# A nanobody against an EboA domain-containing protein from Algoriphagus

Target: MYELEALYAALPVMPFSKEMVGRAREGLRTNITSVFDAVALNNPYPSTYFDEDAWNQMVVKAIFMQRPLYKIQNSDQRANLALAGIIIDFAHERWAAGRDVMPELWRFVGPFISEENIQDIRKVVEGGDELEQKAALLACNMSDYPEAKALLKQYPKIEEKIKSGFITWEAIGQEAFERN

Starting nanobody, numbered sequentially like the target: QVQLVESGGGLVQAGGSLRLSCAASGRDSILFSMGWFRQAQGKEREFVATIRAVSDATYYTNSVKGRFTISRDDATNTVYLQMNSLKPEDTAIYYCAAPETYVRGGVLRPENVDYWGQGTQVTVSS

This is the structural model for those sequences.
């Protein structure tokens, strides 16, 4: 396993880097956390070379495996509407089964909050625990949608901590892993 | 690459039972959905059942509800189809199926399947 970890960590500096996309995607098919992390976390290779479908597949699997999403490099630069839609469906499926969702997943929805999904965000803000609430409101802070902005203003203490940098995706992710 | 290997097919009298197994071999892969399709001679491949990893939700075609049960064993990375009260019209080749990625929706559609097993024959005699 350490040989695979080293191989995948080296992808950004290897010759013919874009020809290695197939190998990187193969490394993401694993249940082995350390191999998955070597490709997905603290690695610029996916954001640089993956097409949108490969990128979205990696992010959804990271959510399913409950990996620290804040360590995915350049995730905000790769934000896209298709991924936000997939993540909303994922959340709906979890909730229909009586399960919660990891708080960090809202990072990928934030830029795409709209009339179609604002009620999902409101549900988390109003019914979630404190960590879930912080994550949903941080996602609102990423949004241009007026109703998302209005929702954030209803929580001025949290808004202040977001604007001052005390509430970040890293802080949310670290707290989530401490609970587990 | 993921390979799906079915087992458990065979010849059985009407009213009998069979249990099909599908093992995902290769790397220790997470599959968000796994399911079963079947194809009777001269007919199109049809959906039978699926189970979703995110929710453990199960879905069945109407003709098998109450008779077939899909389940999974995370420890063995195996999906099962328990087939009870078998009828001659259940005679078909049964295929294990899985998409590579998270696919939206409940029921598994053939166009979203990336991995097919080779199939296992189920024959139900009257």

The structures and binding effects here are model predictions, and experiments might show something different.

## The CDR1 and CDR2 loops

With D28T+S29N+S55Q in place, the binder is predicted to fall far below the starting design, our incumbent. Originally, binder Asp28 and Ser29 hydrogen-bond to the backbone of target Asn31 and Arg29, and binder Ser55 to target Glu93. The variant has no reliable pose, so we cannot say which mutation matters.

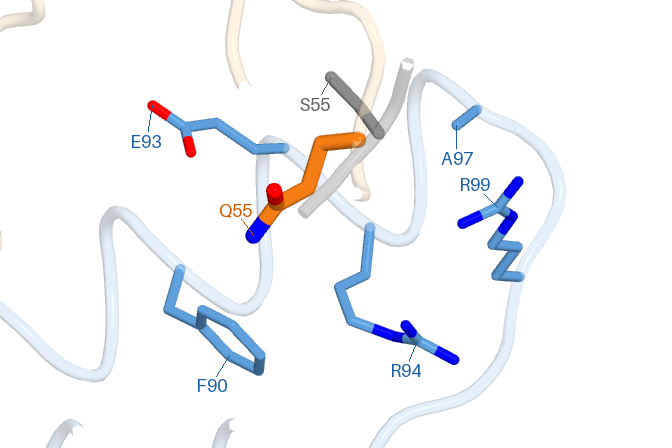
S55Q near target Glu93, Arg94 and Arg99, with the old side chain gray, the new one orange and target residues blue. Dashes in these pictures mark polar contacts in a single prediction; the description keeps to bonds found in a majority of the models.

Next, I30L+V54D+R104W makes the binder bind worse in the model. Binder Ile30 touches target Asn31, Lys61, Phe64 and Met65, whereas leucine only grazes Asn31. Binder Asp54 gains a salt bridge to target Arg94, but Trp104 gives up arginine's bridge to target Asp89. The losses plausibly outweigh the gain.

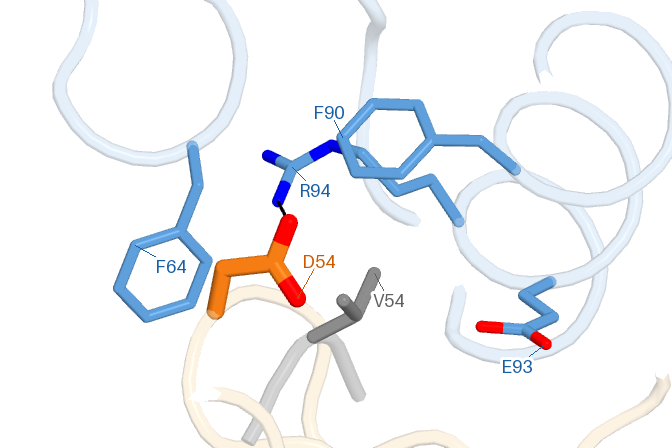
V54D among target Phe64, Phe90, Glu93 and Arg94.

R27I+A53Y+S55L is worth a look, because it sharply impairs predicted binding. Greasy side chains replace binder Arg27, which pairs with target Glu26, and Ser55, which bonds to target Glu93. Tyrosine also adds bulk beside target Phe64. With no dependable pose, the cause stays open.

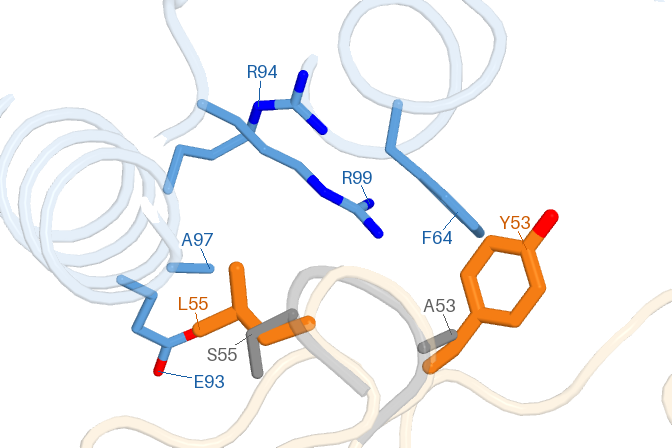
S55L+A53Y near target Phe64, Glu93 and Arg94.

The short version for S29M+D56K: likely much worse binding. Binder Asp56 forms a salt bridge with target Arg99, which lysine might repel, and methionine lacks Ser29's hydroxyl for bonding to the target backbone. This is inference, as the model cannot place the variant convincingly.

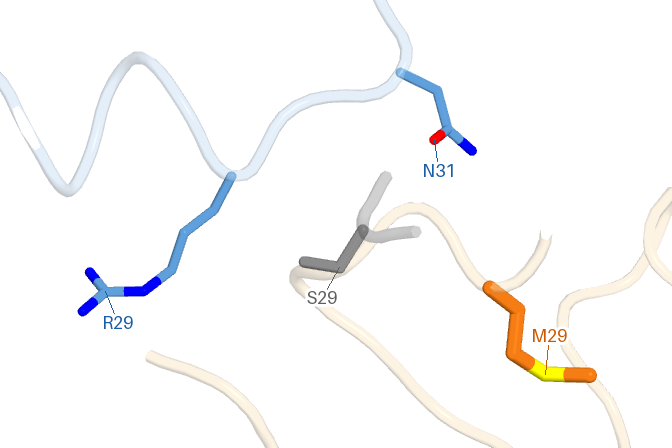
S29M near target Arg29 and Asn31, with the variant laid onto the earlier design's pose.

## Around target Asp89, Phe90 and Glu93

Where does R52M+V54Y+R104I stand? Its computed affinity is greatly diminished versus the incumbent. Binder Arg52 and Arg104 pair with target Glu93 and Asp89, and neither replacement can answer those charges. Tyrosine may also crowd the place of binder Val54, between target Phe64 and Phe90. No trustworthy pose emerges.

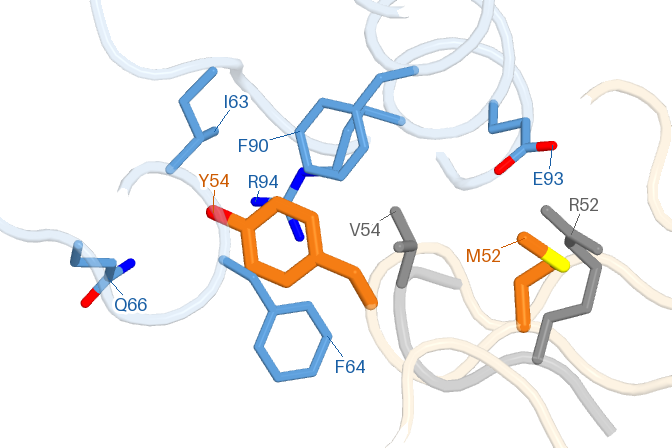
V54Y+R52M near target Phe64, Phe90 and Glu93.

I30H+R52N+V54F likely disfavors complex formation, and strongly. Binder Arg52 again loses its charge, a polar ring replaces Ile30 beside target Phe64 and Met65, and binder position 54 grows. Any of these might contribute, since the pose is again uncertain.

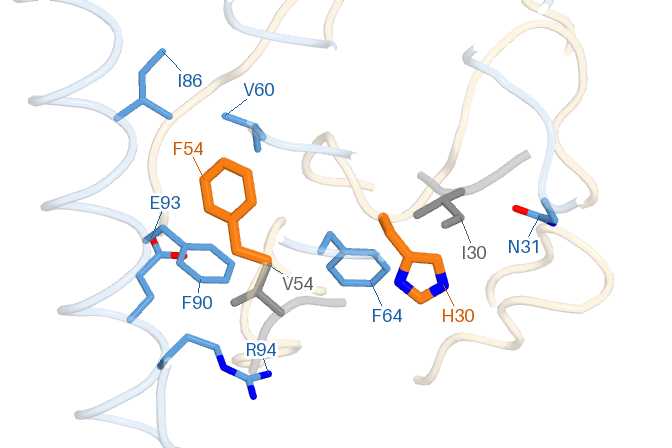
V54F+I30H near target Asn31, Phe64 and Phe90.

With V54N+R104N in place, the binder is predicted to outperform the incumbent. Unlike valine, binder Asn54 hydrogen-bonds to target Glu93 and the Phe90 backbone. Binder Asn104 gives up the salt bridge to target Asp89 but still touches it, while binder Arg52 and Tyr102 now bond to that acid. This rearrangement may explain the gain. We carry both mutations forward.

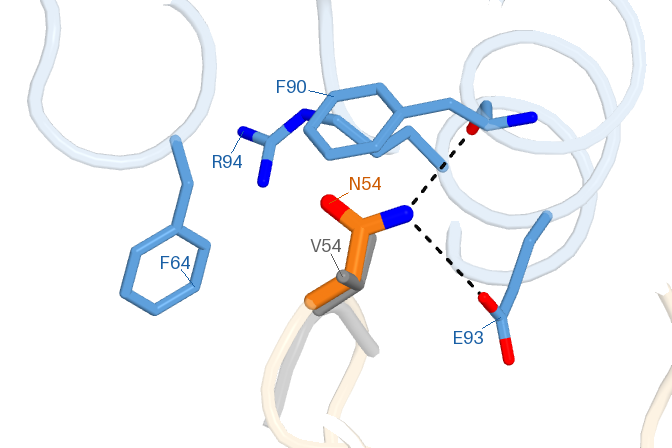
V54N among target Phe64, Phe90, Glu93 and Arg94.

For R52L+D56Q+G105K, the model says the binder binds far worse. The mutations remove the charges linking binder Arg52 to target Asp89 and Glu93, and binder Asp56 to target Arg99. Lysine also adds bulk where the backbone of binder Gly105 bonds to target Asp89. Without a credible pose, we cannot separate these effects.

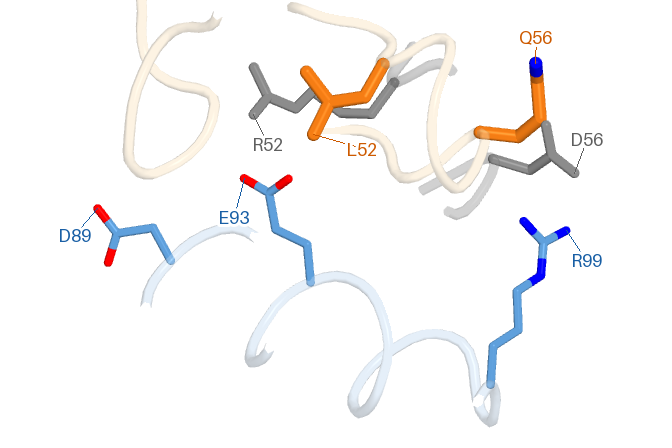
R52L+D56Q near target Asp89, Glu93 and Arg99.

## The hydrophobic patch and its rim

S29N+F32D+Y102D deserves attention, because it severely weakens modelled binding and leaves the pose unresolved. In the incumbent, binder Ser29 rests against target Arg29, Phe32 covers target Val60, Lys61 and Phe64, and Tyr102 covers target Val60, Ile86 and Phe90. Burying acids against such a greasy surface is probably costly.

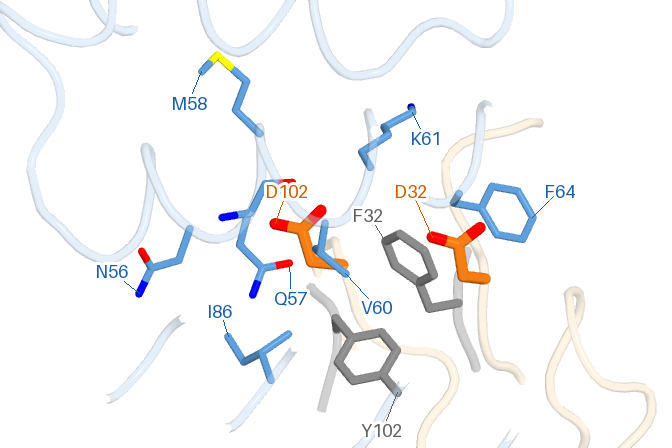
Y102D+F32D near target Val60, Phe64 and Ile86, with the variant laid onto the earlier design's pose.

In short, D56W+N104S likely means much worse binding. Binder Trp56 still touches target Arg99 but cannot form a salt bridge, and Ser104 loses asparagine's contact with target Ile86. Binder Arg52 and Gly105 also let go of target Asp89, so the damage may extend beyond the mutated positions.

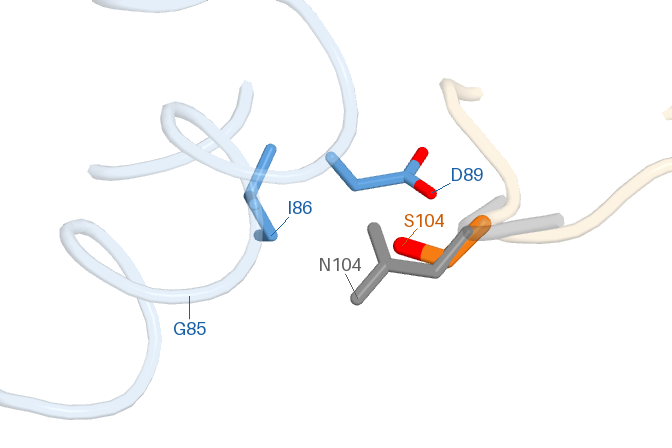
N104S beside target Gly85, Ile86 and Asp89.

The status of F32L+A53F+A57G: predicted affinity improved over the incumbent. Binder Leu32 keeps only target Phe64 among phenylalanine's partners, Phe53 offers that residue a ring in place of a methyl, and position 57 still just brushes target Glu93. Binder Ile30 adds contacts with target Arg29, Thr30 and Met65.

A better hydrophobic fit is plausible. Notice that binder Asn54 loses its hydrogen bonds to target Phe90 and Glu93, so those appear dispensable. All three mutations stay.

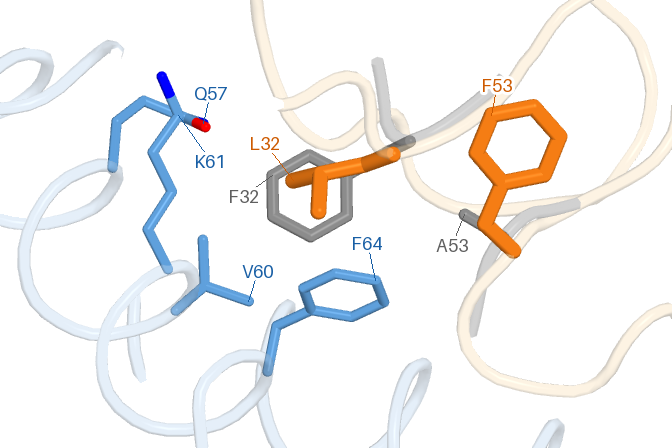
F32L+A53F near target Val60, Lys61 and Phe64.

## CDR1 and the neighbors of target Arg94

R27N+N54E likely works heavily against complex formation. Binder position 27 has no lasting target contact before or after. Binder Glu54 gains a salt bridge to target Arg94 and loses asparagine's contact with target Glu93. As with aspartate earlier, an acid may sit poorly near that carboxylate and the target's aromatic rings, though neither acid is tested alone.

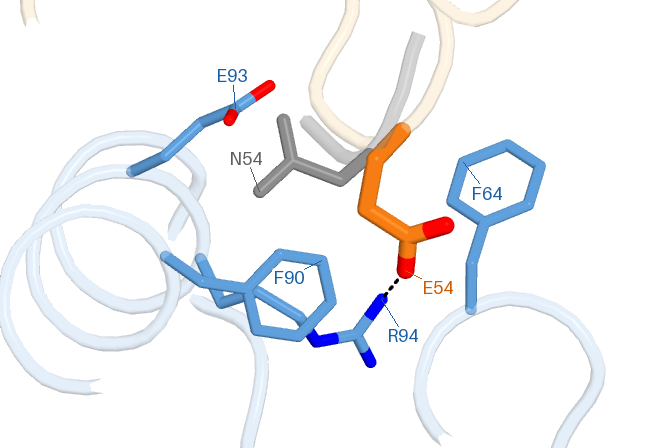
N54E among target Phe64, Phe90, Glu93 and Arg94.

With D28N+L32V+S55N in place, the binder is expected to trail the incumbent badly. Binder Asp28 bonds through its backbone to target Thr30 and Asn31, Leu32 meets target Phe64, and Ser55 bonds to target Glu93 and Arg99. The substitutions look mild, yet the model finds no reliable pose, and the old contacts do not tell us why.

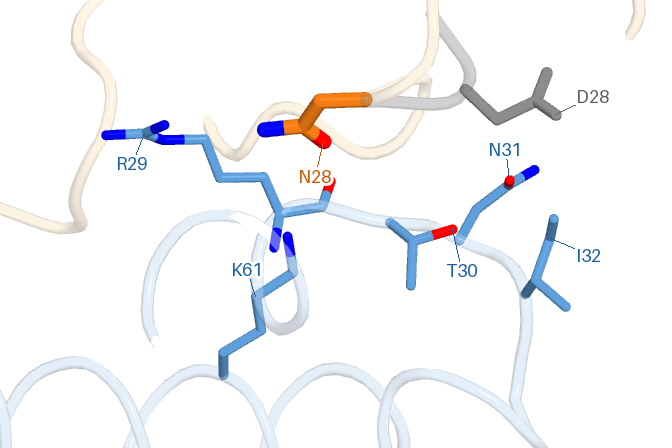
D28N near target Thr30, Asn31 and Ile32.

S29F+N54F+N104R makes the binder bind worse, by prediction. Binder Phe29 only skims the target, and Phe54 keeps asparagine's partners. Binder Arg104 regains its salt bridge to target Asp89, but binder Arg52 loses its own, and Ser55 loses its hydrogen bonds to target Glu93 and Arg99. The arginines may compete for the same acid.

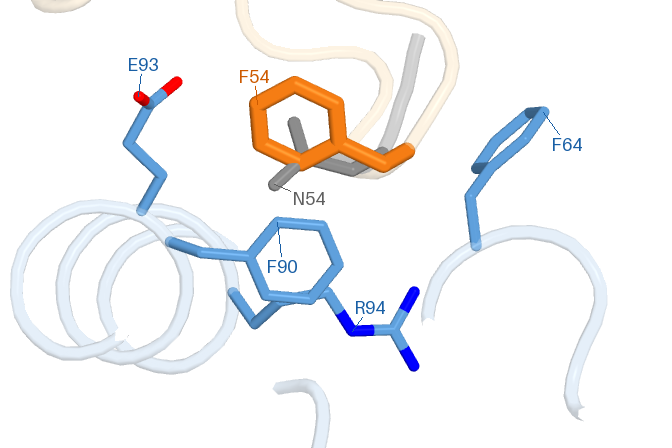
N54F among target Phe64, Phe90, Glu93 and Arg94.

## Around target Arg29 and Lys61

S29H+L31Y+E100D merits a look, because it improves predicted binding. Binder His29 lies against target Arg29, which serine by now only grazes, while Tyr31, like leucine, hardly reaches target Phe64. The shorter binder Asp100 keeps the salt bridge to target Arg29 and adds a backbone hydrogen bond to target Lys61. Binder Ile30 also reaches target Phe36, and Leu32 target Lys61. The loops may simply seat more closely, and we keep all three mutations.

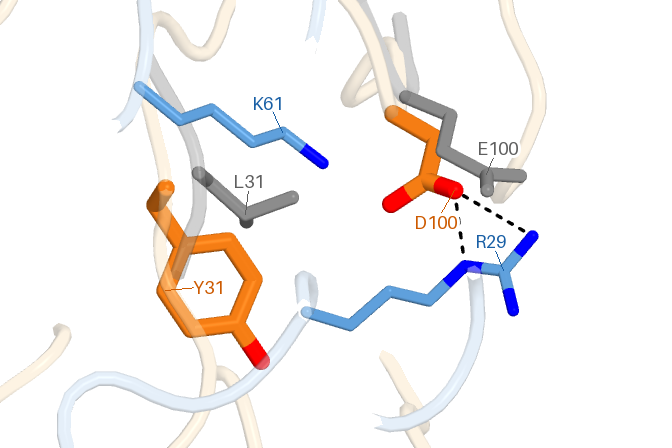
E100D+L31Y near target Arg29 and Lys61.

## What the target asks of a binder

That step gives the best design overall, S29H+L31Y+F32L+A53F+V54N+A57G+E100D+R104N. It has a confidently modelled interface and is predicted to bind far better than the start.

Final sequence: QVQLVESGGGLVQAGGSLRLSCAASGRDHIYLSMGWFRQAQGKEREFVATIRFNSDGTYYTNSVKGRFTISRDDATNTVYLQMNSLKPEDTAIYYCAAPDTYVNGGVLRPENVDYWGQGTQVTVSS

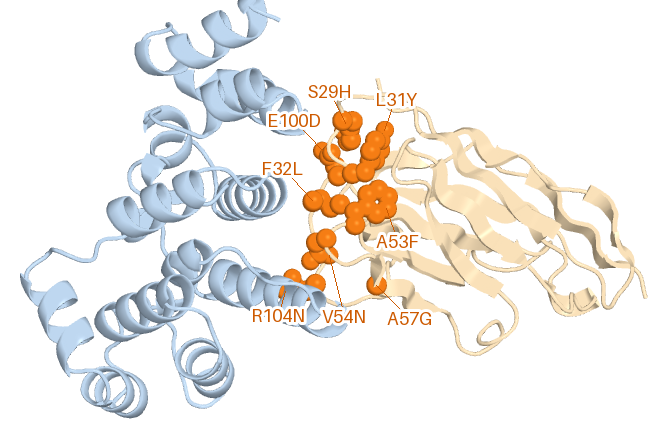
The whole final complex, with the target pale blue, the binder pale orange and side chains that differ from the start as orange spheres.

Every step bundles mutations, so these preferences are inferences. The predictions favor hydrophobic cover for target Phe64 from binder Ile30, Leu32 and Phe53, with binder Tyr102 spanning target Val60, Ile86 and Phe90.

Around that core, they favor matched charges: binder Arg52 for target Asp89 and Glu93, binder Asp56 for target Arg99, and binder Asp100 for target Arg29. They also favor compact, neutral side chains on the binder, namely asparagine at 54 and 104, serine at 55 and glycine at 105, while Asp28 anchors CDR1 through its backbone.

The predictions count against acids on the hydrophobic patch, acids or aromatic rings at binder position 54, and removing the charge at binder position 52 or 56. A new salt bridge is no guarantee here, since several variants gain one and are still predicted to bind worse.